How does an antibody grip a surface that mixes greasy side chains with charged ones? Covering an isoleucine or a proline releases water, which is generally favorable, but covering a glutamate or an arginine carries a cost unless a polar partner replaces that water. Our site poses this problem across strands, loops and a little helix, on a GSKIP domain-containing protein from the Polyporaceae fungi.

Here is the target: MSSPAYQQSEPSSFTREELERALIENSYGISSFELMSSSPLKATARVVLLEGEPIIISLTSRGPSEPPVDPDLDSETVFETLEQLLQTVSPQYESAKRNALLAKLEALASDST

And here is the starting antibody Fv, with its heavy and light variable domains: VH: EVQLQQSGAELVKAGASVKLSCPASGLKHNYYSMHWVKQRPEQGLEWIGRIKMSNGETKFDPKFQGKATITADTSSNTAYLQLSSLTSEDTAVYYCARDSNGQLMYWGQGTTLTVSS VL: DIQMTQSSSSFSVSLGDRVTITCKATEDIDYDLAWYQQKPGSAPRLLISGADFLETGVPSRFSGSGSGKDYTLSITSLQTEDVATYYCQQFESELLTFGGGTKLEIK

Co-folded model of the target and the binder:
């Protein structure tokens, strides 16, 4: 009796949509991700870093500001953004971010000829 | 690739202490916990405790308070389990395991400890 | 303290069977459950994370399900290499706990 399907009117997946969007926006900086099941107030994803390491991350709500992204390794290590987390745990992330920016700038330069 | 290569088997007398090691390789960061798990012959898995590699904080199952001490050397990415006042009940295989969000994703091969009288 | 109970310590099974192993927590654990496989002489292997996520390299005949306090590991079309002991583990609490294990044996 603990989990009736869906007769609730309130949104239950806001943090899940935020986590998914952040992961998509950072797809250049990770190998892959998949969202996982979790409680309504927590979003969880399995992320494969560019280094090949799988990690499990979560996003919880903390109020009106953007929720922090938990690196999953302990409950007291909380990052403010997914980018900050990826910068910390993935040495290849900054290089990938820089390469993605350069490719975008090169594309713009080609268009202006 | 993450690898946990535990120290070799130990034969130790009752009443003594032992320190088991779990050097980790293939790690790119320290944002994880190293856990220790006990398994007596033909028995299930018992969680002993863990150490957060980023800050050295430990947590133990109450059953192991006073029996087990967990430490780490961050320069070598090595976790240690020390067991004191050994008895025959401490004869077991001891695993180290690295987590992600509390799920034990990588396991060492185990260290067999035999406590003799 | 969250305690985990697995319904049976052993099952006698036949090749090709569908096998269901259950795990019950004393408190709601909100999908914070992992399943491990252990073969004799080897370390445990993580099979399923987050109650229902199949880890890399795990055959698709394995699946996890459940919510709240009640969780299930299922194996469809049992193979000989699936003969092992299976443990559930909760990580909702910082004090991790394992179930007692369920050993599968071919009859």
């Amino acid at each position: 009796m603990s989990s009736p399907a869906y007769q609730q009117s309130e949104p239950s997946s806001f943090t899940r949509e935020e986590l998914e969007r952040a992961l998509i926006e950072n797809s250049y900086g990770i190998s892959s991700f998949e969202l996982m099941s979790s409680s309504p107030l927590k979003a969880t994803a399995r992320v494969v870093l560019l280094e090949g390491e799988p990690i499990i991350i979560s996003l919880t709500s903390r109020g009106p500001s953007e929720p922090p992204v938990d690196p999953d390794l302990d409950s007291e290590t909380v990052f403010e953004t997914l980018e900050q987390l990826l910068q910390t745990v993935s040495p290849q992330y900054e290089s990938a971010k820089r390469n993605a920016l350069l490719a975008k700038l090169e594309a713009l330069a080609s268009d202006s000829t | 690739e993450v690898q946990l290569q535990q120290s070799g088997a130990e034969l130790v007398k009752a009443g003594a202490s032992v320190k088991l090691s779990c050097p980790a390789s293939g790690l790119k960061h320290n944002y994880y916990s190293m856990h220790w798990v006990k398994q007596r012959p033909e028995q299930g898995l018992e969680w002993i405790g863990r150490i957060k590699m980023s800050n050295g904080e430990t947590k133990f199952d109450p059953k192991f308070q006073g029996k087990a001490t967990i430490t780490a050397d961050t320069s070598s990415n090595t976790a240690y389990l020390q067991l004191s006042s050994l008895t025959s009940e401490d004869t077991a295989v001891y695993y180290c395991a690295r987590d992600s969000n509390g799920q034990l994703m990588y396991w060492g091969q185990g260290t067999t400890l035999t406590v003799s009288s | 303290d969250i305690q985990m109970t697995q319904s049976s310590s052993s099952f006698s099974v036949s090749l090709g069977d569908r096998v269901t192993i259950t795990c019950k927590a004393t408190e709601d654990i909100d999908y914070d459950l992992a399943w491990y496989q252990q073969k004799p002489g080897s370390a445990p292997r993580l099979l399923i994370s987050g109650a229902d996520f199949l880890e890399t390299g795990v055959p698709s005949r394995f699946s996890g399900s459940g919510s709240g306090k009640d969780y299930t590991l299922s194996i469809t079309s049992l193979q000989t290499e699936d003969v092992a002991t299976y443990y559930c583990q909760q990580f909702e609490s910082e004090l991790l706990t394992f179930g007692g294990g369920t050993k599968l044996e071919i009859k």

Residues are numbered sequentially along each chain, not by an antibody convention. Every structure and every change in binding is predicted, and none is measured.

In the starting model, heavy CDR-H3 lies against the target's Glu53, Pro54 and Ile56, while CDR-H1 reaches its Val89 and Pro91. Light CDR-L1 and CDR-L2 cover target residues between Glu34 and Arg46. A script picks the substitutions, and each candidate is built on and compared with the current lead, initially this starting design.

We begin with heavy Met105Val, which ranks far lower. The methionine in CDR-H3 rests on the target's Pro54 and Ile56, whereas valine keeps no steady contact. Both are hydrophobic, so the likely problem is reach: a short, branched side chain cannot span the same gap. Heavy Glu57 also ends up near the target's like-charged Asp74. We keep methionine.

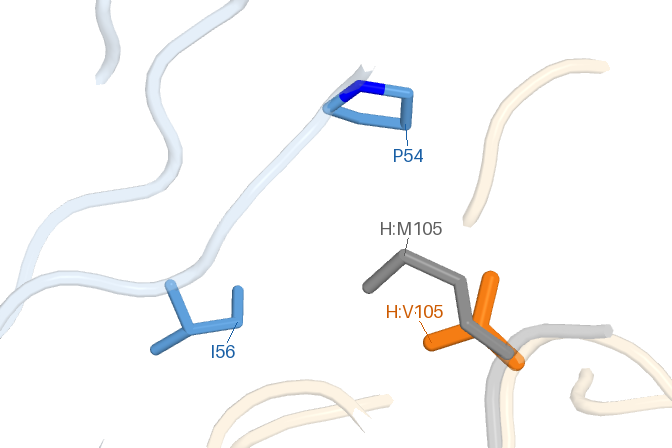
Heavy Met105Val beside target Pro54 and Ile56, with the old side chain gray, the new one orange and target residues blue, as in all the close-ups. Each close-up shows one of several predicted models, with close polar atoms joined by dashes; the text follows the consensus of the predictions, so the two can differ.

Light Phe53Tyr together with light Glu94Pro outperforms the current lead in silico. In CDR-L2, tyrosine lies against the target's Glu34, Met36 and Arg46, as phenylalanine did, and its hydroxyl may suit those partly charged surroundings. In CDR-L3, a glutamate with no steady partner becomes a proline touching the target's Asp72, removing a negative charge near an acidic loop. We cannot divide the credit, and both substitutions go forward.

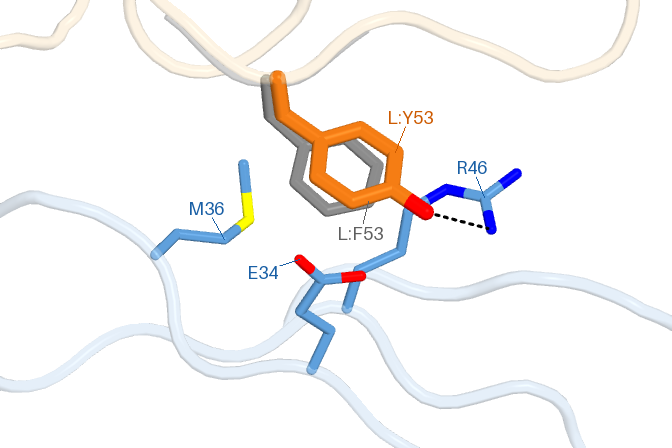
Light Phe53Tyr with target Glu34, Met36 and Arg46.

With heavy Glu57Pro, the ranking is essentially unchanged. This CDR-H2 glutamate touches the target's Ser75; proline does not, and heavy Lys52 lets go of that serine too. Those contacts appear to be worth little, and the current lead stays.

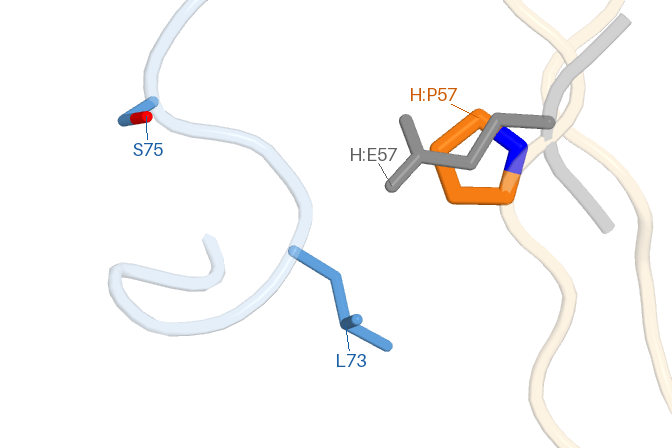
Heavy Glu57Pro with target Leu73 and Ser75.

Next come heavy Ser33Ile and light Ser49Asn, and the modelled interface deteriorates sharply. Heavy position 33, in CDR-H1, has no steady target contact either way, and light framework position 49 only grazes the target's Met36 and Ile56 before and after. Yet the antibody shifts, and heavy Lys28, His29 and Tyr31 lose contacts with the target's Glu51, Glu53 and Val89, respectively. The bulkier isoleucine may disturb its loop, though this pair cannot establish that. Neither is kept.

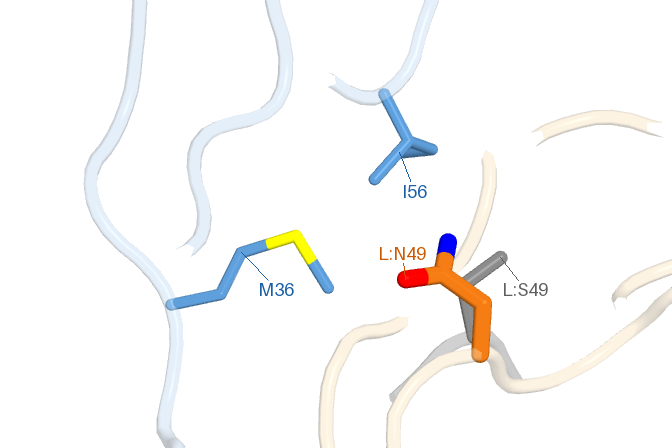
Light Ser49Asn with target Met36 and Ile56.

Heavy Tyr32Asp combined with heavy Arg98Tyr underperforms by a wide margin. Position 32 in CDR-H1 holds no steady contact in either form. Arg98 in CDR-H3, however, forms a salt bridge with the target's Glu53, which a neutral tyrosine cannot replace, and the pose moves. That lost charge pair is a plausible cause, although the new aspartate may contribute. We discard both.

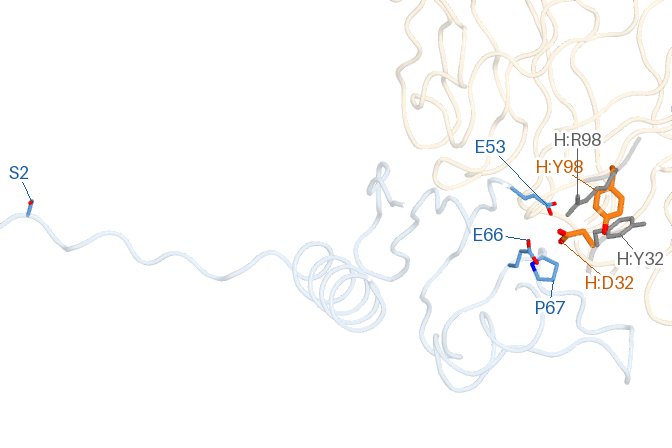
Heavy Tyr32Asp and Arg98Tyr with target Ser2, Glu53, Glu66 and Pro67.

Light Gly50Tyr with light Pro94Phe ranks far below the current lead. Beforehand, the CDR-L2 glycine just brushes the target's Met36 and the proline touches its Asp72. Afterwards, the complex cannot be placed with confidence, so we have no new contacts to interpret. Two large rings might crowd the interface, but that is conjecture, and we set them aside.

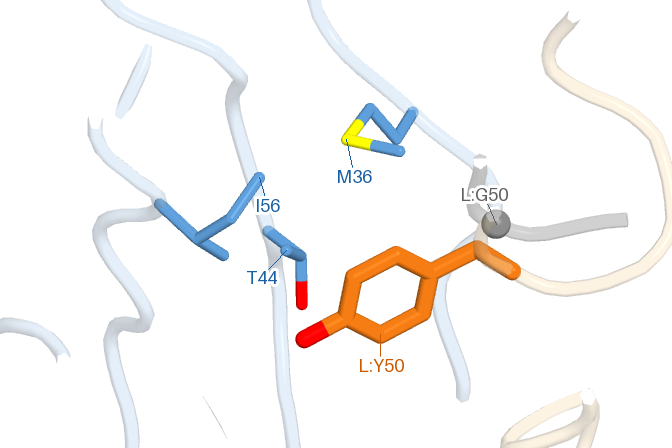
Light Gly50Tyr with target Met36, Thr44 and Ile56.

Now take heavy Ser100Thr: the modelled interface improves. Serine in CDR-H3 hydrogen-bonds to the backbone of the target's Ile56. Threonine preserves that bond and also nestles against the isoleucine. Its extra methyl group presumably adds hydrophobic contact without sacrificing the polar one. This becomes the current lead.

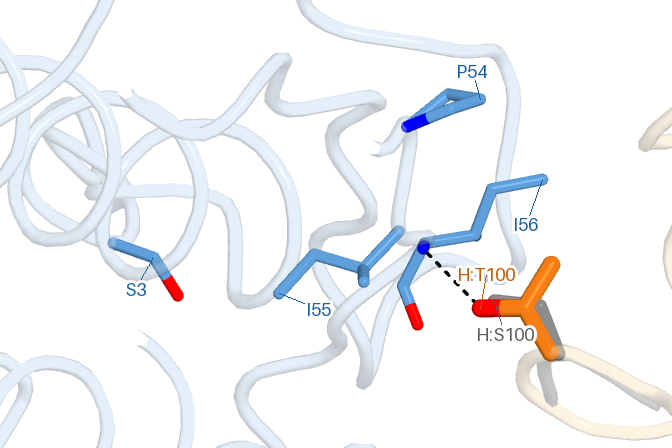
Heavy Ser100Thr with target Ser3, Pro54, Ile55 and Ile56.

Heavy Gly102His leaves the ranking about where it is. Where the CDR-H3 glycine has no steady partner, histidine hydrogen-bonds to the target's Ser75 and leans on its Glu76, while heavy Thr100 picks up target Ile55. Added contacts need not raise predicted affinity, perhaps because polar groups must shed water to make them. Glycine remains.

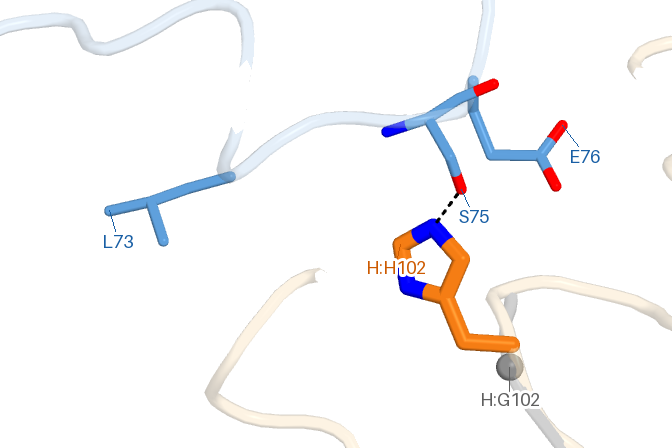
Heavy Gly102His with target Leu73, Ser75 and Glu76.

Light Pro94Asp also ranks level with the current lead. Proline, which in this model touches the target's Asp74, gives way to an aspartate that keeps the contact but brings like charges together. We might expect a penalty, and the contacts do not explain its absence. Proline is retained, though it seems inessential.

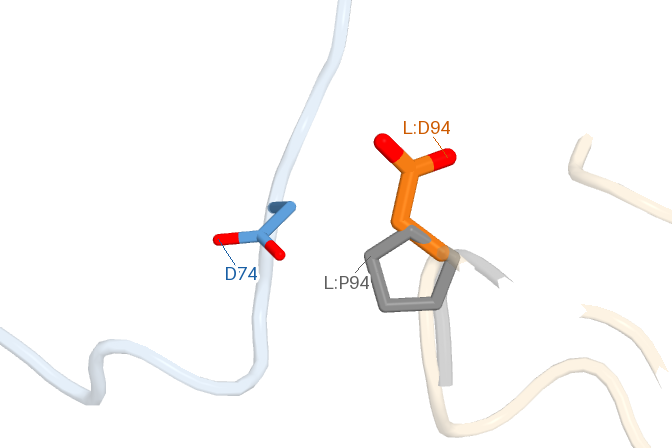
Light Pro94Asp with target Asp74.

Heavy Lys52His makes no appreciable difference in silico. The CDR-H2 lysine now rests on the target's Ser75, while histidine merely skims its Met1, Ser2, Asp74 and Thr77. Heavy Tyr31 also slips off target Val89. These losses appear tolerable, but with nothing gained, lysine stays.

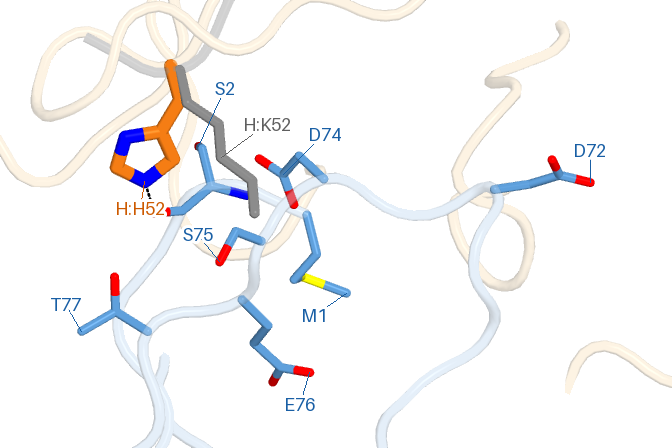
Heavy Lys52His with target Met1, Ser2, Asp72 and Asp74 through Thr77.

With heavy Asn101Ser, the candidate ranks higher. Asparagine in CDR-H3 simply lies against the target's Ile56. The smaller serine touches Ile56, Glu66 and Pro67, and hydrogen-bonds to both Glu66 and the Ile56 backbone. The pose adjusts: heavy Thr100 gives up its own hold on Ile56, heavy His29 trades target Val89 for Glu51 and Pro91, and heavy Glu57 approaches the like-charged target Asp70. A compact hydroxyl bridging two target segments seems to outweigh the costs, and we carry serine forward.

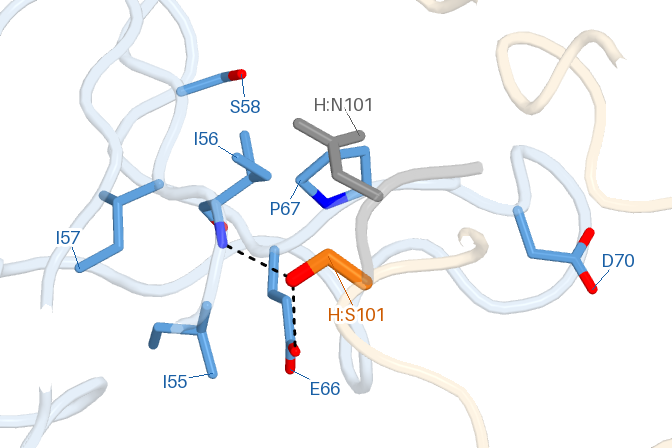
Heavy Asn101Ser with target Ile55 through Ser58, Glu66, Pro67 and Asp70.

Heavy His29Asn performs about as well as the current lead. In CDR-H1, histidine touches the target's Glu51 and Pro91, and asparagine keeps only Pro91. The ring's contact with the glutamate apparently adds little. We stay with histidine.

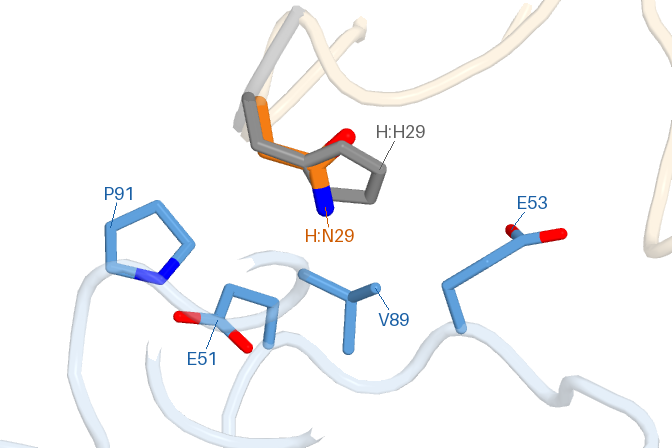
Heavy His29Asn with target Glu51, Glu53, Val89 and Pro91.

For light Tyr31Leu, the ranking holds steady. Leucine covers the target's Ser37 and Ser38 as the CDR-L1 tyrosine does, suggesting that bulk can serve here without an aromatic ring. Light Asp30 loses its hold on target Ser39, and light Tyr53 its hydrogen bond to target Arg46, at no evident net cost. Tyrosine is kept.

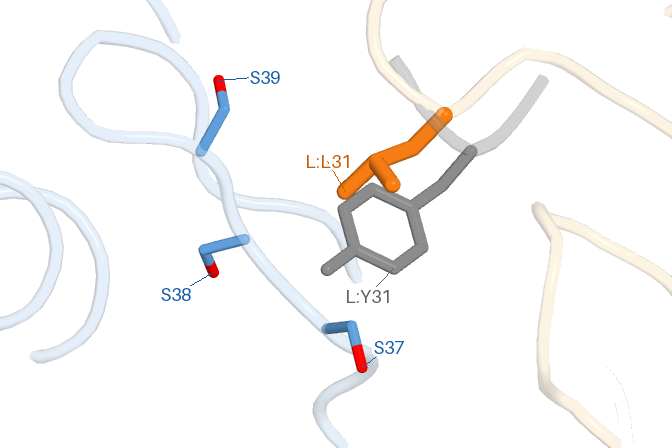
Light Tyr31Leu with target Ser37, Ser38 and Ser39.

Heavy Tyr106Met paired with light Tyr31Asn makes the modelled interface deteriorate markedly. Methionine loses the CDR-H3 tyrosine's faint contact with the target's Glu53, and asparagine no longer sits steadily on its Ser37 and Ser38. The pose shifts, reshuffling the CDR-H1 contacts. Since leucine is tolerated at light 31, asparagine may be too small or polar, but the heavy substitution could equally be responsible. Both tyrosines stay.

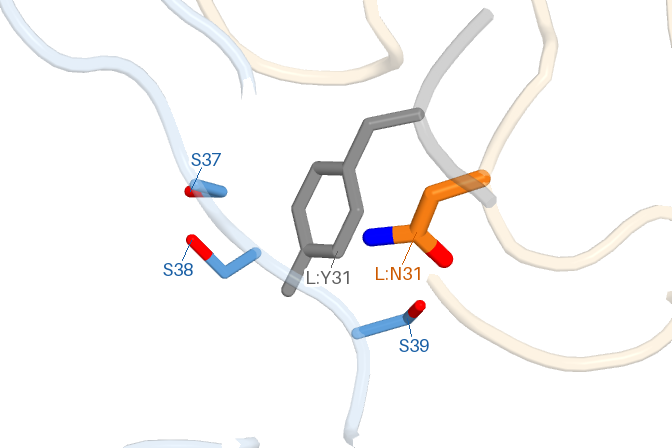
Light Tyr31Asn with target Ser37, Ser38 and Ser39.

Light Glu55Tyr ranks neither higher nor lower to any notable degree. The CDR-L2 glutamate's salt bridge with the target's Arg46 disappears, as does light Tyr53's hydrogen bond there, and the new ring only grazes target Pro54. Meanwhile, heavy Thr100 and Ser101 gain hydrogen bonds to target Pro54 and Glu66, and light Phe91 meets target Ile56. Gains may offset losses, and the current lead stands.

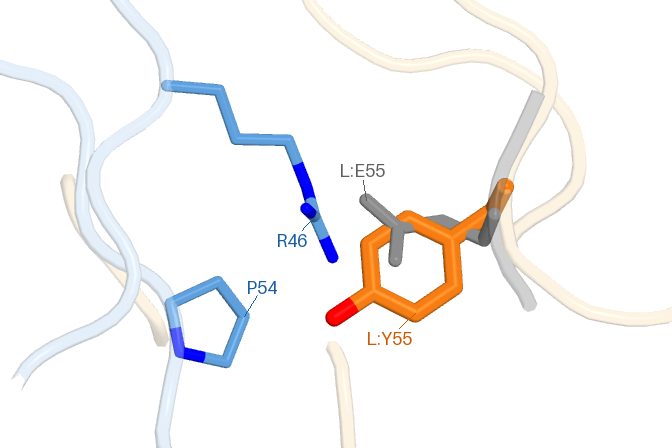
Light Glu55Tyr with target Arg46 and Pro54.

Light Ser49Asn, this time alone, is effectively a tie. The framework serine brushes the target's Met36, and asparagine brushes Ile56 as well, while light Tyr53 and Glu55 lose their polar links to target Arg46. This points toward heavy Ser33Ile as the trouble in the earlier pair, although the background has since changed. We keep serine.

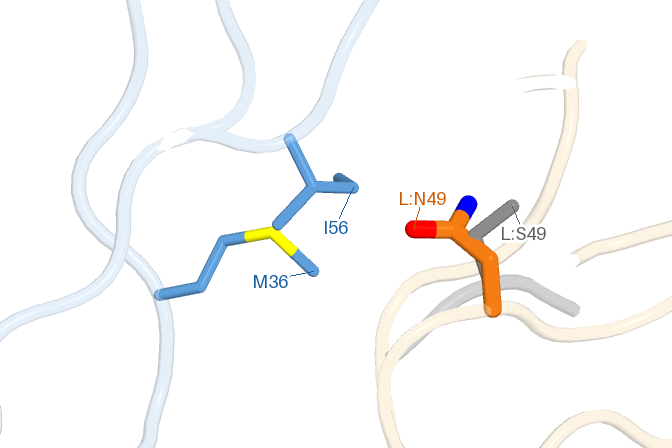
Light Ser49Asn with target Met36 and Ile56.

Heavy Lys52Ala ranks much the same as the current lead. By now lysine has only a glancing contact with the target's Thr77, and alanine has no steady one, while heavy Lys59 gains a salt bridge with target Asp72. As with histidine, position 52 appears to bear little load, and the substitution is not adopted.

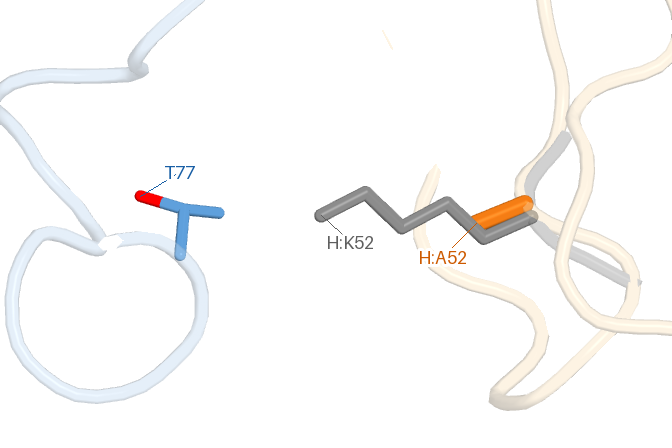
Heavy Lys52Ala with target Thr77.

The best design overall therefore carries heavy Ser100Thr and Asn101Ser with light Phe53Tyr and Glu94Pro. It ranks far higher than the start, and its interface is predicted with confidence.

Its sequence is: VH: EVQLQQSGAELVKAGASVKLSCPASGLKHNYYSMHWVKQRPEQGLEWIGRIKMSNGETKFDPKFQGKATITADTSSNTAYLQLSSLTSEDTAVYYCARDTSGQLMYWGQGTTLTVSS VL: DIQMTQSSSSFSVSLGDRVTITCKATEDIDYDLAWYQQKPGSAPRLLISGADYLETGVPSRFSGSGSGKDYTLSITSLQTEDVATYYCQQFESPLLTFGGGTKLEIK

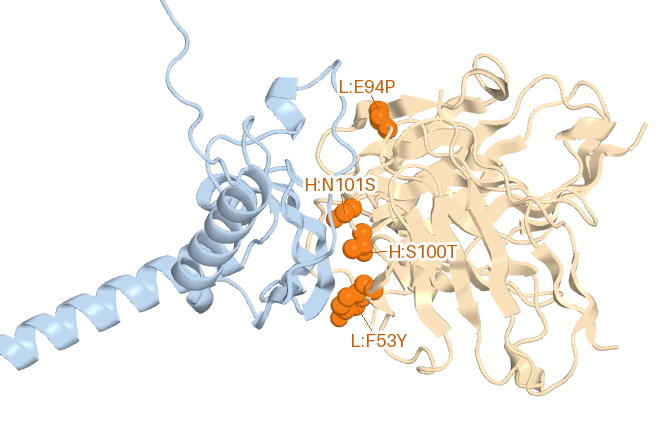
The whole final complex, with the target pale blue, the antibody pale orange and side chains that differ from the start as orange spheres.

So what does this target want? The predictions favor a CDR-H3 fitted closely to the target's strand around Pro54 and Ile56: a long hydrophobic side chain at heavy 105, threonine at heavy 100, and a small hydroxyl at heavy 101 that bonds to the Ile56 backbone and Glu66. They also support keeping heavy Arg98 opposite target Glu53, though it is never changed alone.

On the light chain, the models favor an aromatic ring at 53 over target Glu34, Met36 and Arg46, and a bulky residue at 31 over target Ser37 and Ser38. Light Asp30 and Asp32 pair with target Lys42, but their importance is untested. Heavy 29, 52, 57 and 102 and light 49, 55 and 94 each tolerate at least one replacement without a gain.

The predictions argue against shortening heavy Met105 to valine. With less certainty, because the evidence comes from pairs, they discourage added bulk at heavy 33, large rings at light 50 and 94 together, and giving up heavy Tyr32 with Arg98, or heavy Tyr106 with light Tyr31. What they most clearly favor is fine adjustment of size and hydrogen bonding where CDR-H3 meets the target's strand.